Review of a minibinder against a MarR-type protein

The starting design was a 65-residue minibinder that laid two helices against its target, an HTH marR-type domain-containing protein from Couchioplanes caeruleus.

Target: MEAPLTRVLRERGLTPNAWWVLTELSDAGIGTVLPLGRWARRGGLPASSVTVAADLLSRRELVRCRRDSDNRRVVLAEITDAGRQLVAQVRDDLDAATADVHALFTAEERRELAALLARVVSSDADTV

Starting design: MSEKFKKKLKELQAALMRSYNKAEREYDKLKKKKSKKSKKERKEIEEIKDLIMSLFLIVPFLLYS

Predicted complex (target, then binder):
Amino acid sequence: MEAPLTRVLRERGLTPNAWWVLTELSDAGIGTVLPLGRWARRGGLPASSVTVAADLLSRRELVRCRRDSDNRRVVLAEITDAGRQLVAQVRDDLDAATADVHALFTAEERRELAALLARVVSSDADTV
Amino acid sequence: MSEKFKKKLKELQAALMRSYNKAEREYDKLKKKKSKKSKKERKEIEEIKDLIMSLFLIVPFLLYS
């Protein structure tokens, strides 16, 4: 049985890798153009997965891609207005799907959890 | 929330995606074998991938309120 949060992505036609790429571009800001391979590899995407994600997003006009004129191996990507709107819609769906989880914790407890998770990331940069 | 914390949260999300993609690669290796053992192992990896993705998707909403 498919996890409820993963279903949110699937129902919007997004794979996890495509979502990662799209949100990285969206968080970079309006008009920001990024070397797609470099940013996608931060999430561990192999080159073939970057190509698949770029094709999916580009065919849906959620991003615009072009090859860098100085280095044709580099693909530059920029999120479109449609891409930003889809990110917002998915985030609204996820917020709705997690509303009950938010109610289980006080704001202080959520901050404590965030602090604990941040310690784990800082202490284990090369293994987990 | 501080900029230092936001940076660490983004690092956590990147680490979760790296773990997800490692699991995906292992799943693909087992898919080629087509045995009862590899089918069971693929199902176990699928459950791990689902857990990782759930964490990846929920972490911003759990932590940013």

On the binder's first helix, F5 and L12 rested against the target's A114 to V121 stretch, A14 and M17 met target W20, and R18, N21 and R25 hydrogen-bonded to the target backbone at R42 to G44. The second helix set M53, F56 and L57 against nonpolar target residues, including L5, P16 and W19. All structures were computed rather than measured, so every effect on binding is a prediction.

Round 1. The binder mutation K34G was expected to make little difference. Neither lysine nor glycine kept a lasting contact with the target from this loop, and the starting design remained the running best.

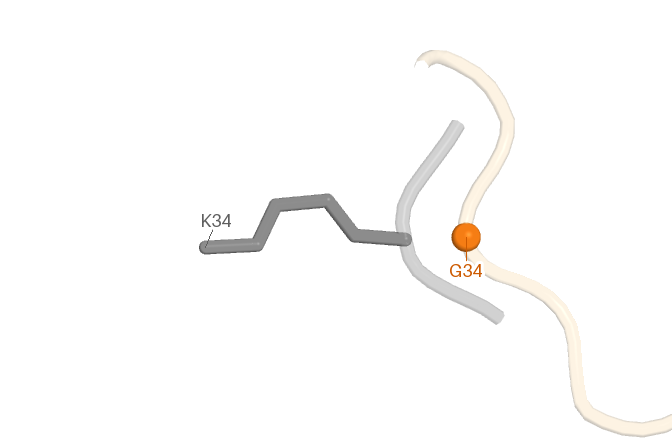
K34G, with the old side chain gray and the new orange; target residues, otherwise blue, are too distant to appear. These views use one predicted model apiece and draw its polar contacts as dashes; the discussion ignores those that don't recur across predictions.

Round 2. Together, S19A, Y20H and N21E were expected to hurt. Y20 had rested on target P16, and N21 had hydrogen-bonded to target N17 and the G43 backbone. The variant could not be placed reliably, leaving its contacts and the responsible mutation unknown.

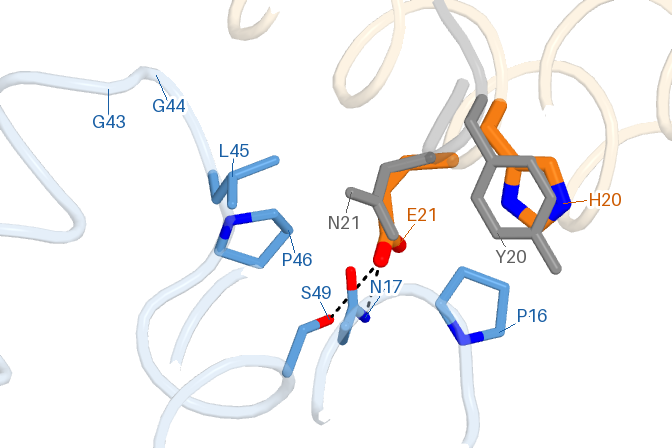
N21E and Y20H near target P16, N17 and G43 to P46.

Round 3. K8R, E11D and S65E were predicted to be neutral and were not kept. R8 only grazed target A118, and D11 brushed target V121. Position 65 exchanged a hydrogen bond to target H102 for a salt bridge to target R111, perhaps an even trade.

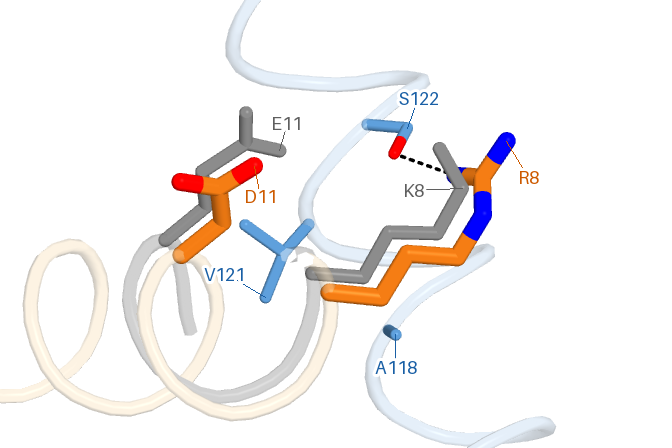
K8R and E11D beside target A118, V121 and S122.

Round 4. F56W was expected to hurt. The phenylalanine had sat against target W19 and W20, whereas the variant had no dependable placement. The larger indole may not have fitted beside those rings.

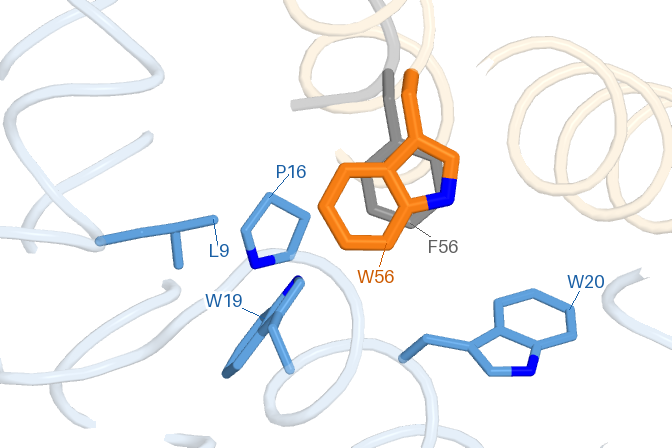
F56W with target L9, P16, W19 and W20.

Round 5. P60Q and Y64R were expected to help greatly, and the variant became the running best. Neither old residue had engaged the target steadily. Q60 now hydrogen-bonded to target W19 and T23, while R64 formed a salt bridge with target D95 and lay against target R91 despite their like charges. Removing proline may also have steadied the helix, though neither mutation was tested alone. Elsewhere, binder Q13 gained a hydrogen bond to target W20, and binder K10 lost its salt bridge to target D27.

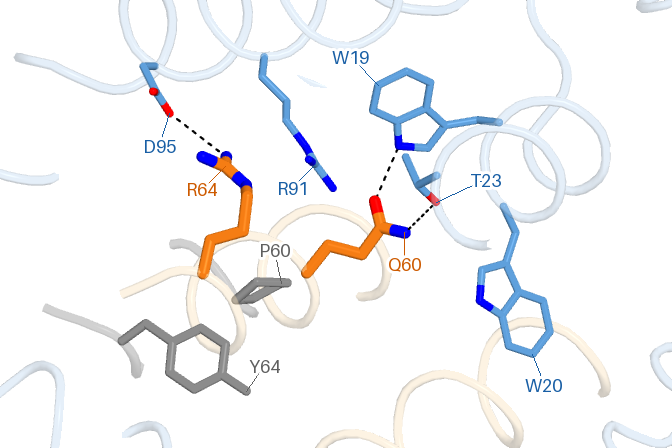
Y64R and P60Q near target W19, T23, R91 and D95, with the old binder laid onto the new pose.

Round 6. With L12W and A14L, no real change was expected, and neither was kept. W12 reached target A114 and A118 and bonded to the L117 backbone, but gave up target V121. L14 met target R42 instead of W20. The added bulk seemed merely to redistribute contacts.

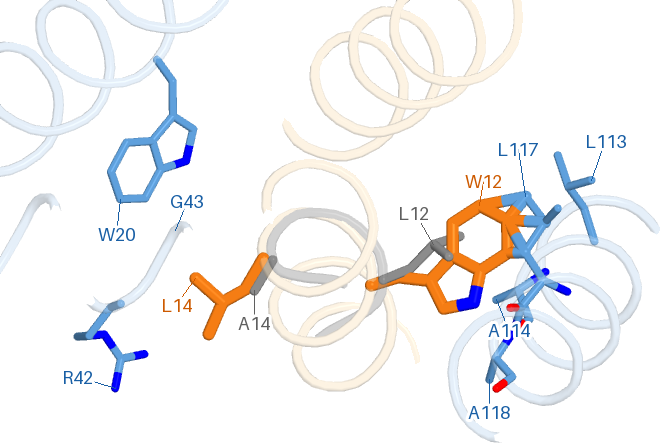
L12W and A14L near target W20, R42 and L117, with the old binder superimposed on the new pose.

Round 7. M17E with S54T was expected to hurt badly. Methionine had nestled among target P16, N17, W20 and L45, and glutamate retained only W20. Position 54 stayed marginal, so a charge in that largely nonpolar site was the likelier cause.

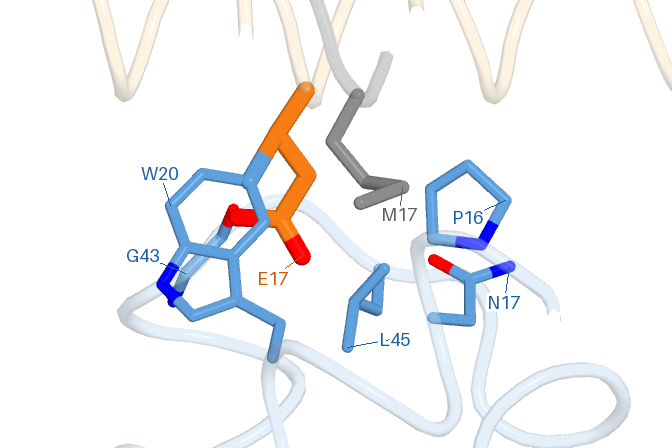
M17E among target P16, N17, W20 and L45.

Round 8. N21M and F56Y were expected to hurt severely. Methionine could not replace the hydrogen bonds that N21 made to target N17 and S49 in the running best, and Y56 only skimmed target W20, where phenylalanine had packed. Either loss could have mattered.

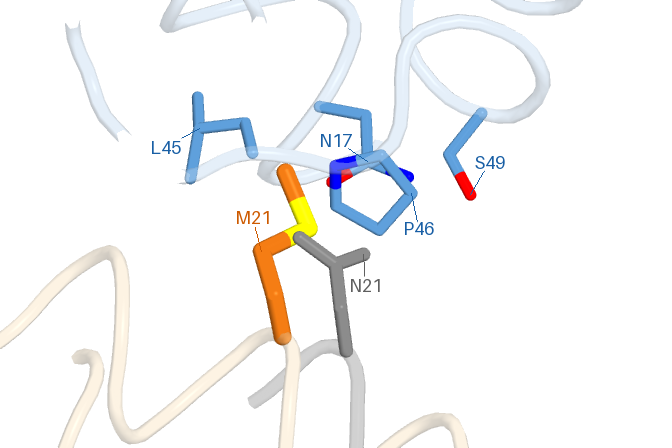
N21M beside target N17, L45, P46 and S49.

Round 9. The pair M17T and F56V was expected to hurt. T17 lay against the target's G43 to L45 stretch, and V56 had no lasting contact. Both shorter side chains had left target W20, a plausible reason for the decline.

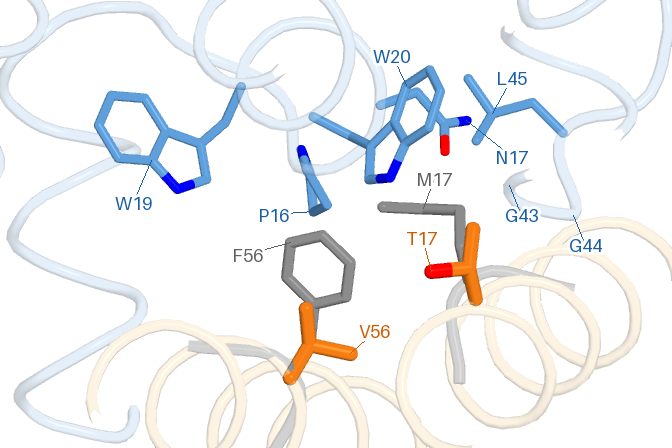
M17T and F56V with target W19, W20 and G43 to L45.

Round 10. On its own, N21H was expected to hurt. Histidine preserved the hydrogen bond to target N17, lost the one to target S49, and shifted from target P46 to L45. The compact amide apparently suited this polar site better than a ring.

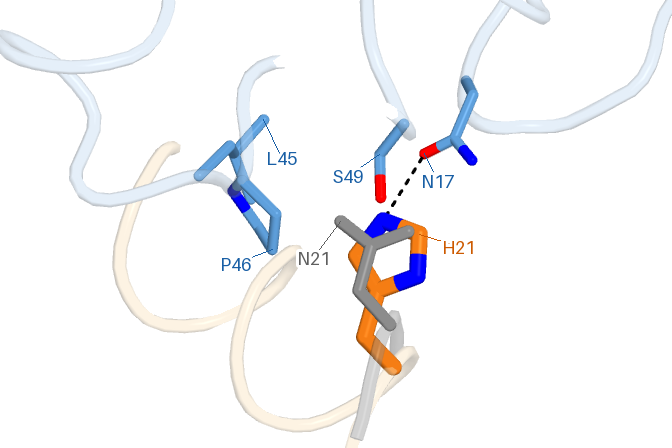
N21H near target N17, L45, P46 and S49.

Round 11. S54N and Q60P were expected to hurt. Restoring proline removed the hydrogen bonds to target W19 and T23, while position 54 remained peripheral. This suggested that Q60 mattered, although the second mutation prevented a clean test.

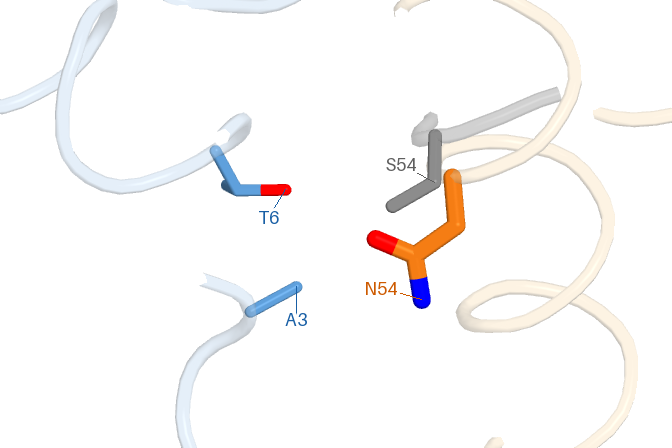
S54N beside target A3 and T6.

Round 12. M53F was expected to help and joined the running best. Phenylalanine kept methionine's contacts with target T6, L9 and P16 and also reached target W19. The ring probably filled this hydrophobic patch more fully, outweighing the loss of binder Q13's hydrogen bond to target W20.

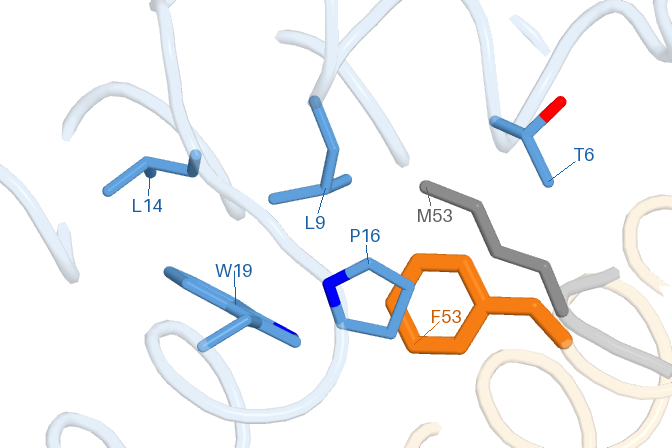
M53F among target T6, L9, P16 and W19.

Round 13. In combination, R18H, R25K and L62Q were expected to hurt. The arginines' hydrogen bonds to the target backbone at R42 and G44 disappeared, although H18 bonded to G44 through its own backbone. Q62 also lost leucine's nonpolar contact with target L113. The effects could not be separated.

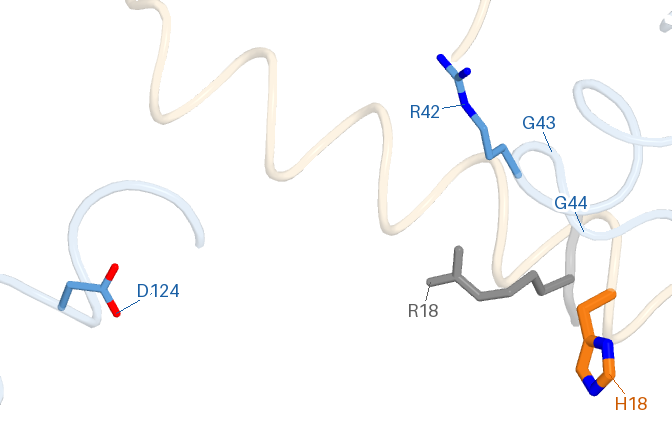
R18H near target R42, G43 and G44.

Round 14. R25Q, D50E and L55F left predicted binding about level and were not kept. Q25 lost the hydrogen bond to target G44, E50 leaned on the similarly charged target E2, and position 55 stayed out of contact. The R25 bond therefore looked dispensable.

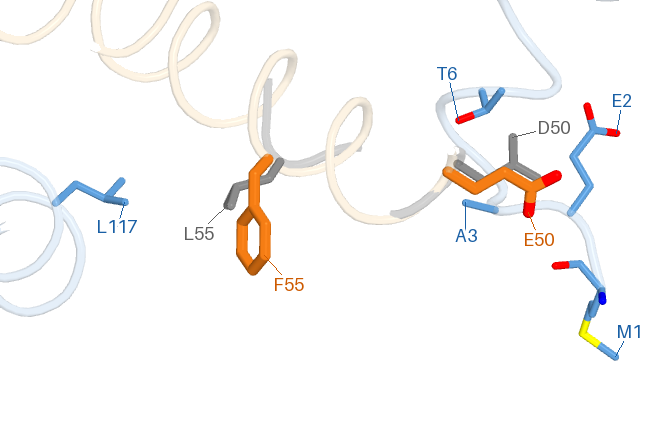
D50E and L55F with target M1, E2, A3, T6 and L117.

Round 15. F5V, Q13A and K22E were expected to help, and all were carried forward. Position 5 moved from target A115 to A114, A13 gave up faint contacts with target W20 and E24, and position 22 stayed off the interface. Binder L9, E11 and A14 gained contacts with target A118, V121 and R42, respectively. Smaller side chains may have let the first helix settle, but no single mutation could be credited.

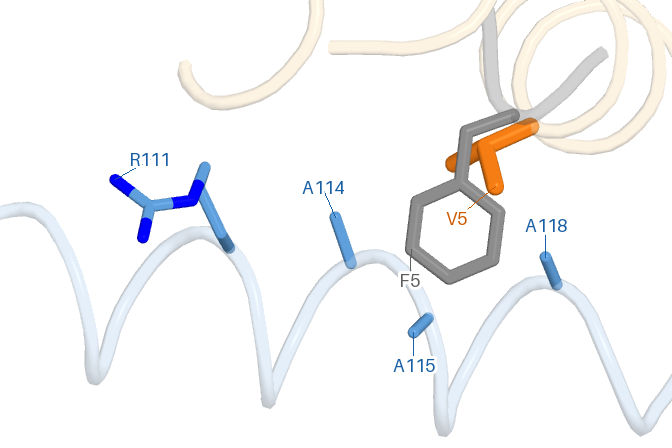
F5V beside target R111, A114, A115 and A118.

Round 16. F61K was expected neither to help nor to hurt, so F61 stayed. Lysine still lay against target H102, and its new salt bridge to target D95 perhaps offset the lost contact with target R110.

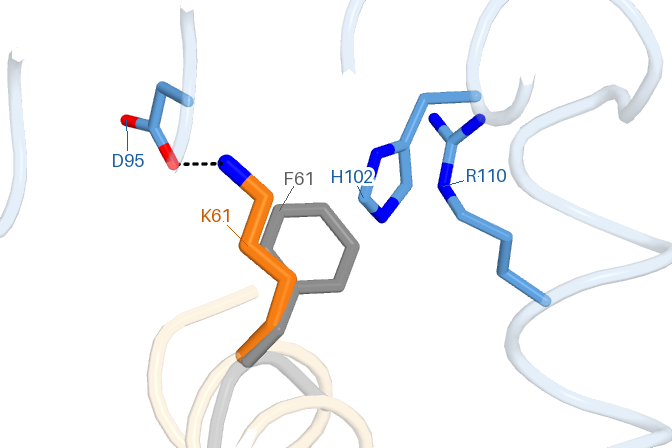
F61K with target D95, H102 and R110.

Round 17. R25Y and F53N were expected to hurt. N53 hydrogen-bonded to target T6 but surrendered the ring's contacts with target L9 and W19. R25 had only brushed target G44 and Y25 made no steady contact, so lost packing at position 53 was the more probable cause.

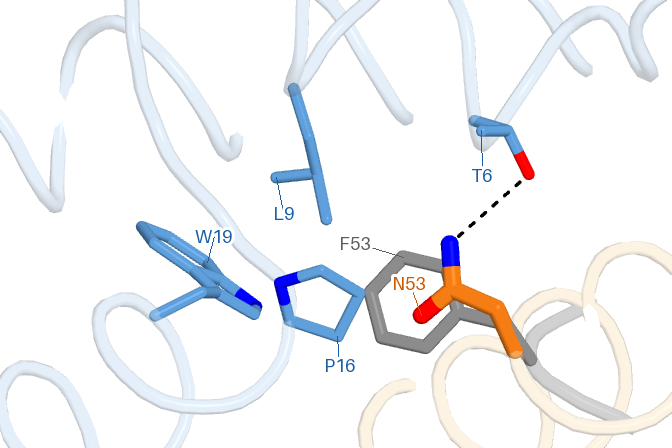
F53N among target T6, L9, P16 and W19.

The best design overall came from round 15 and carried F5V, Q13A, K22E, M53F, P60Q and Y64R. It was predicted to bind far better than the start, with a confidently modelled interface.

Final design: MSEKVKKKLKELAAALMRSYNEAEREYDKLKKKKSKKSKKERKEIEEIKDLIFSLFLIVQFLLRS

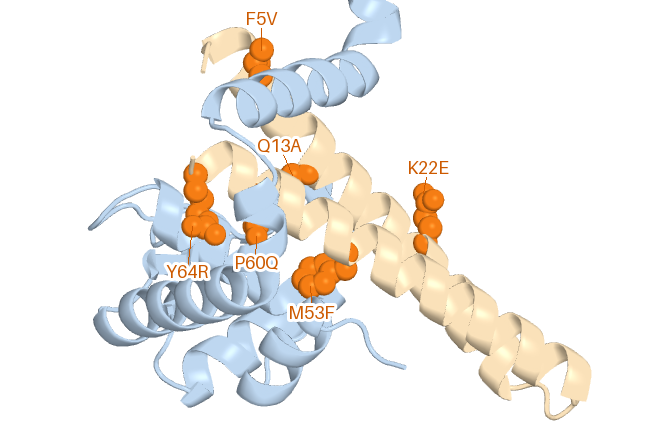
The final complex, with the target pale blue, the binder pale orange and side chains that differ from the start as orange spheres.

The predictions favored a hydrophobic center, with binder M17, F53, F56 and L57 covering target L5, L9, P16, W19 and W20. Around it they favored well-placed polar groups: a small amide at binder position 21 for target N17, glutamine at 60 for target W19 and T23, and arginine at 64 for target D95, the latter two introduced together. Binder R18 held the target backbone at R42, and leucines at 9, 12 and 62 lined the target's R110 to V121 stretch, though their separate worth was not established. Small side chains at 5 and 13 were favored as part of a group, while positions 34 and 61 tolerated the changes tried.

The clearest things to avoid were tryptophan at binder position 56 and histidine at 21, each tested alone. Combined mutations also argued, less directly, against charged or short polar residues at 17, glutamate or methionine at 21, tyrosine or valine at 56, polar residues at 53 or 62, and proline at 60.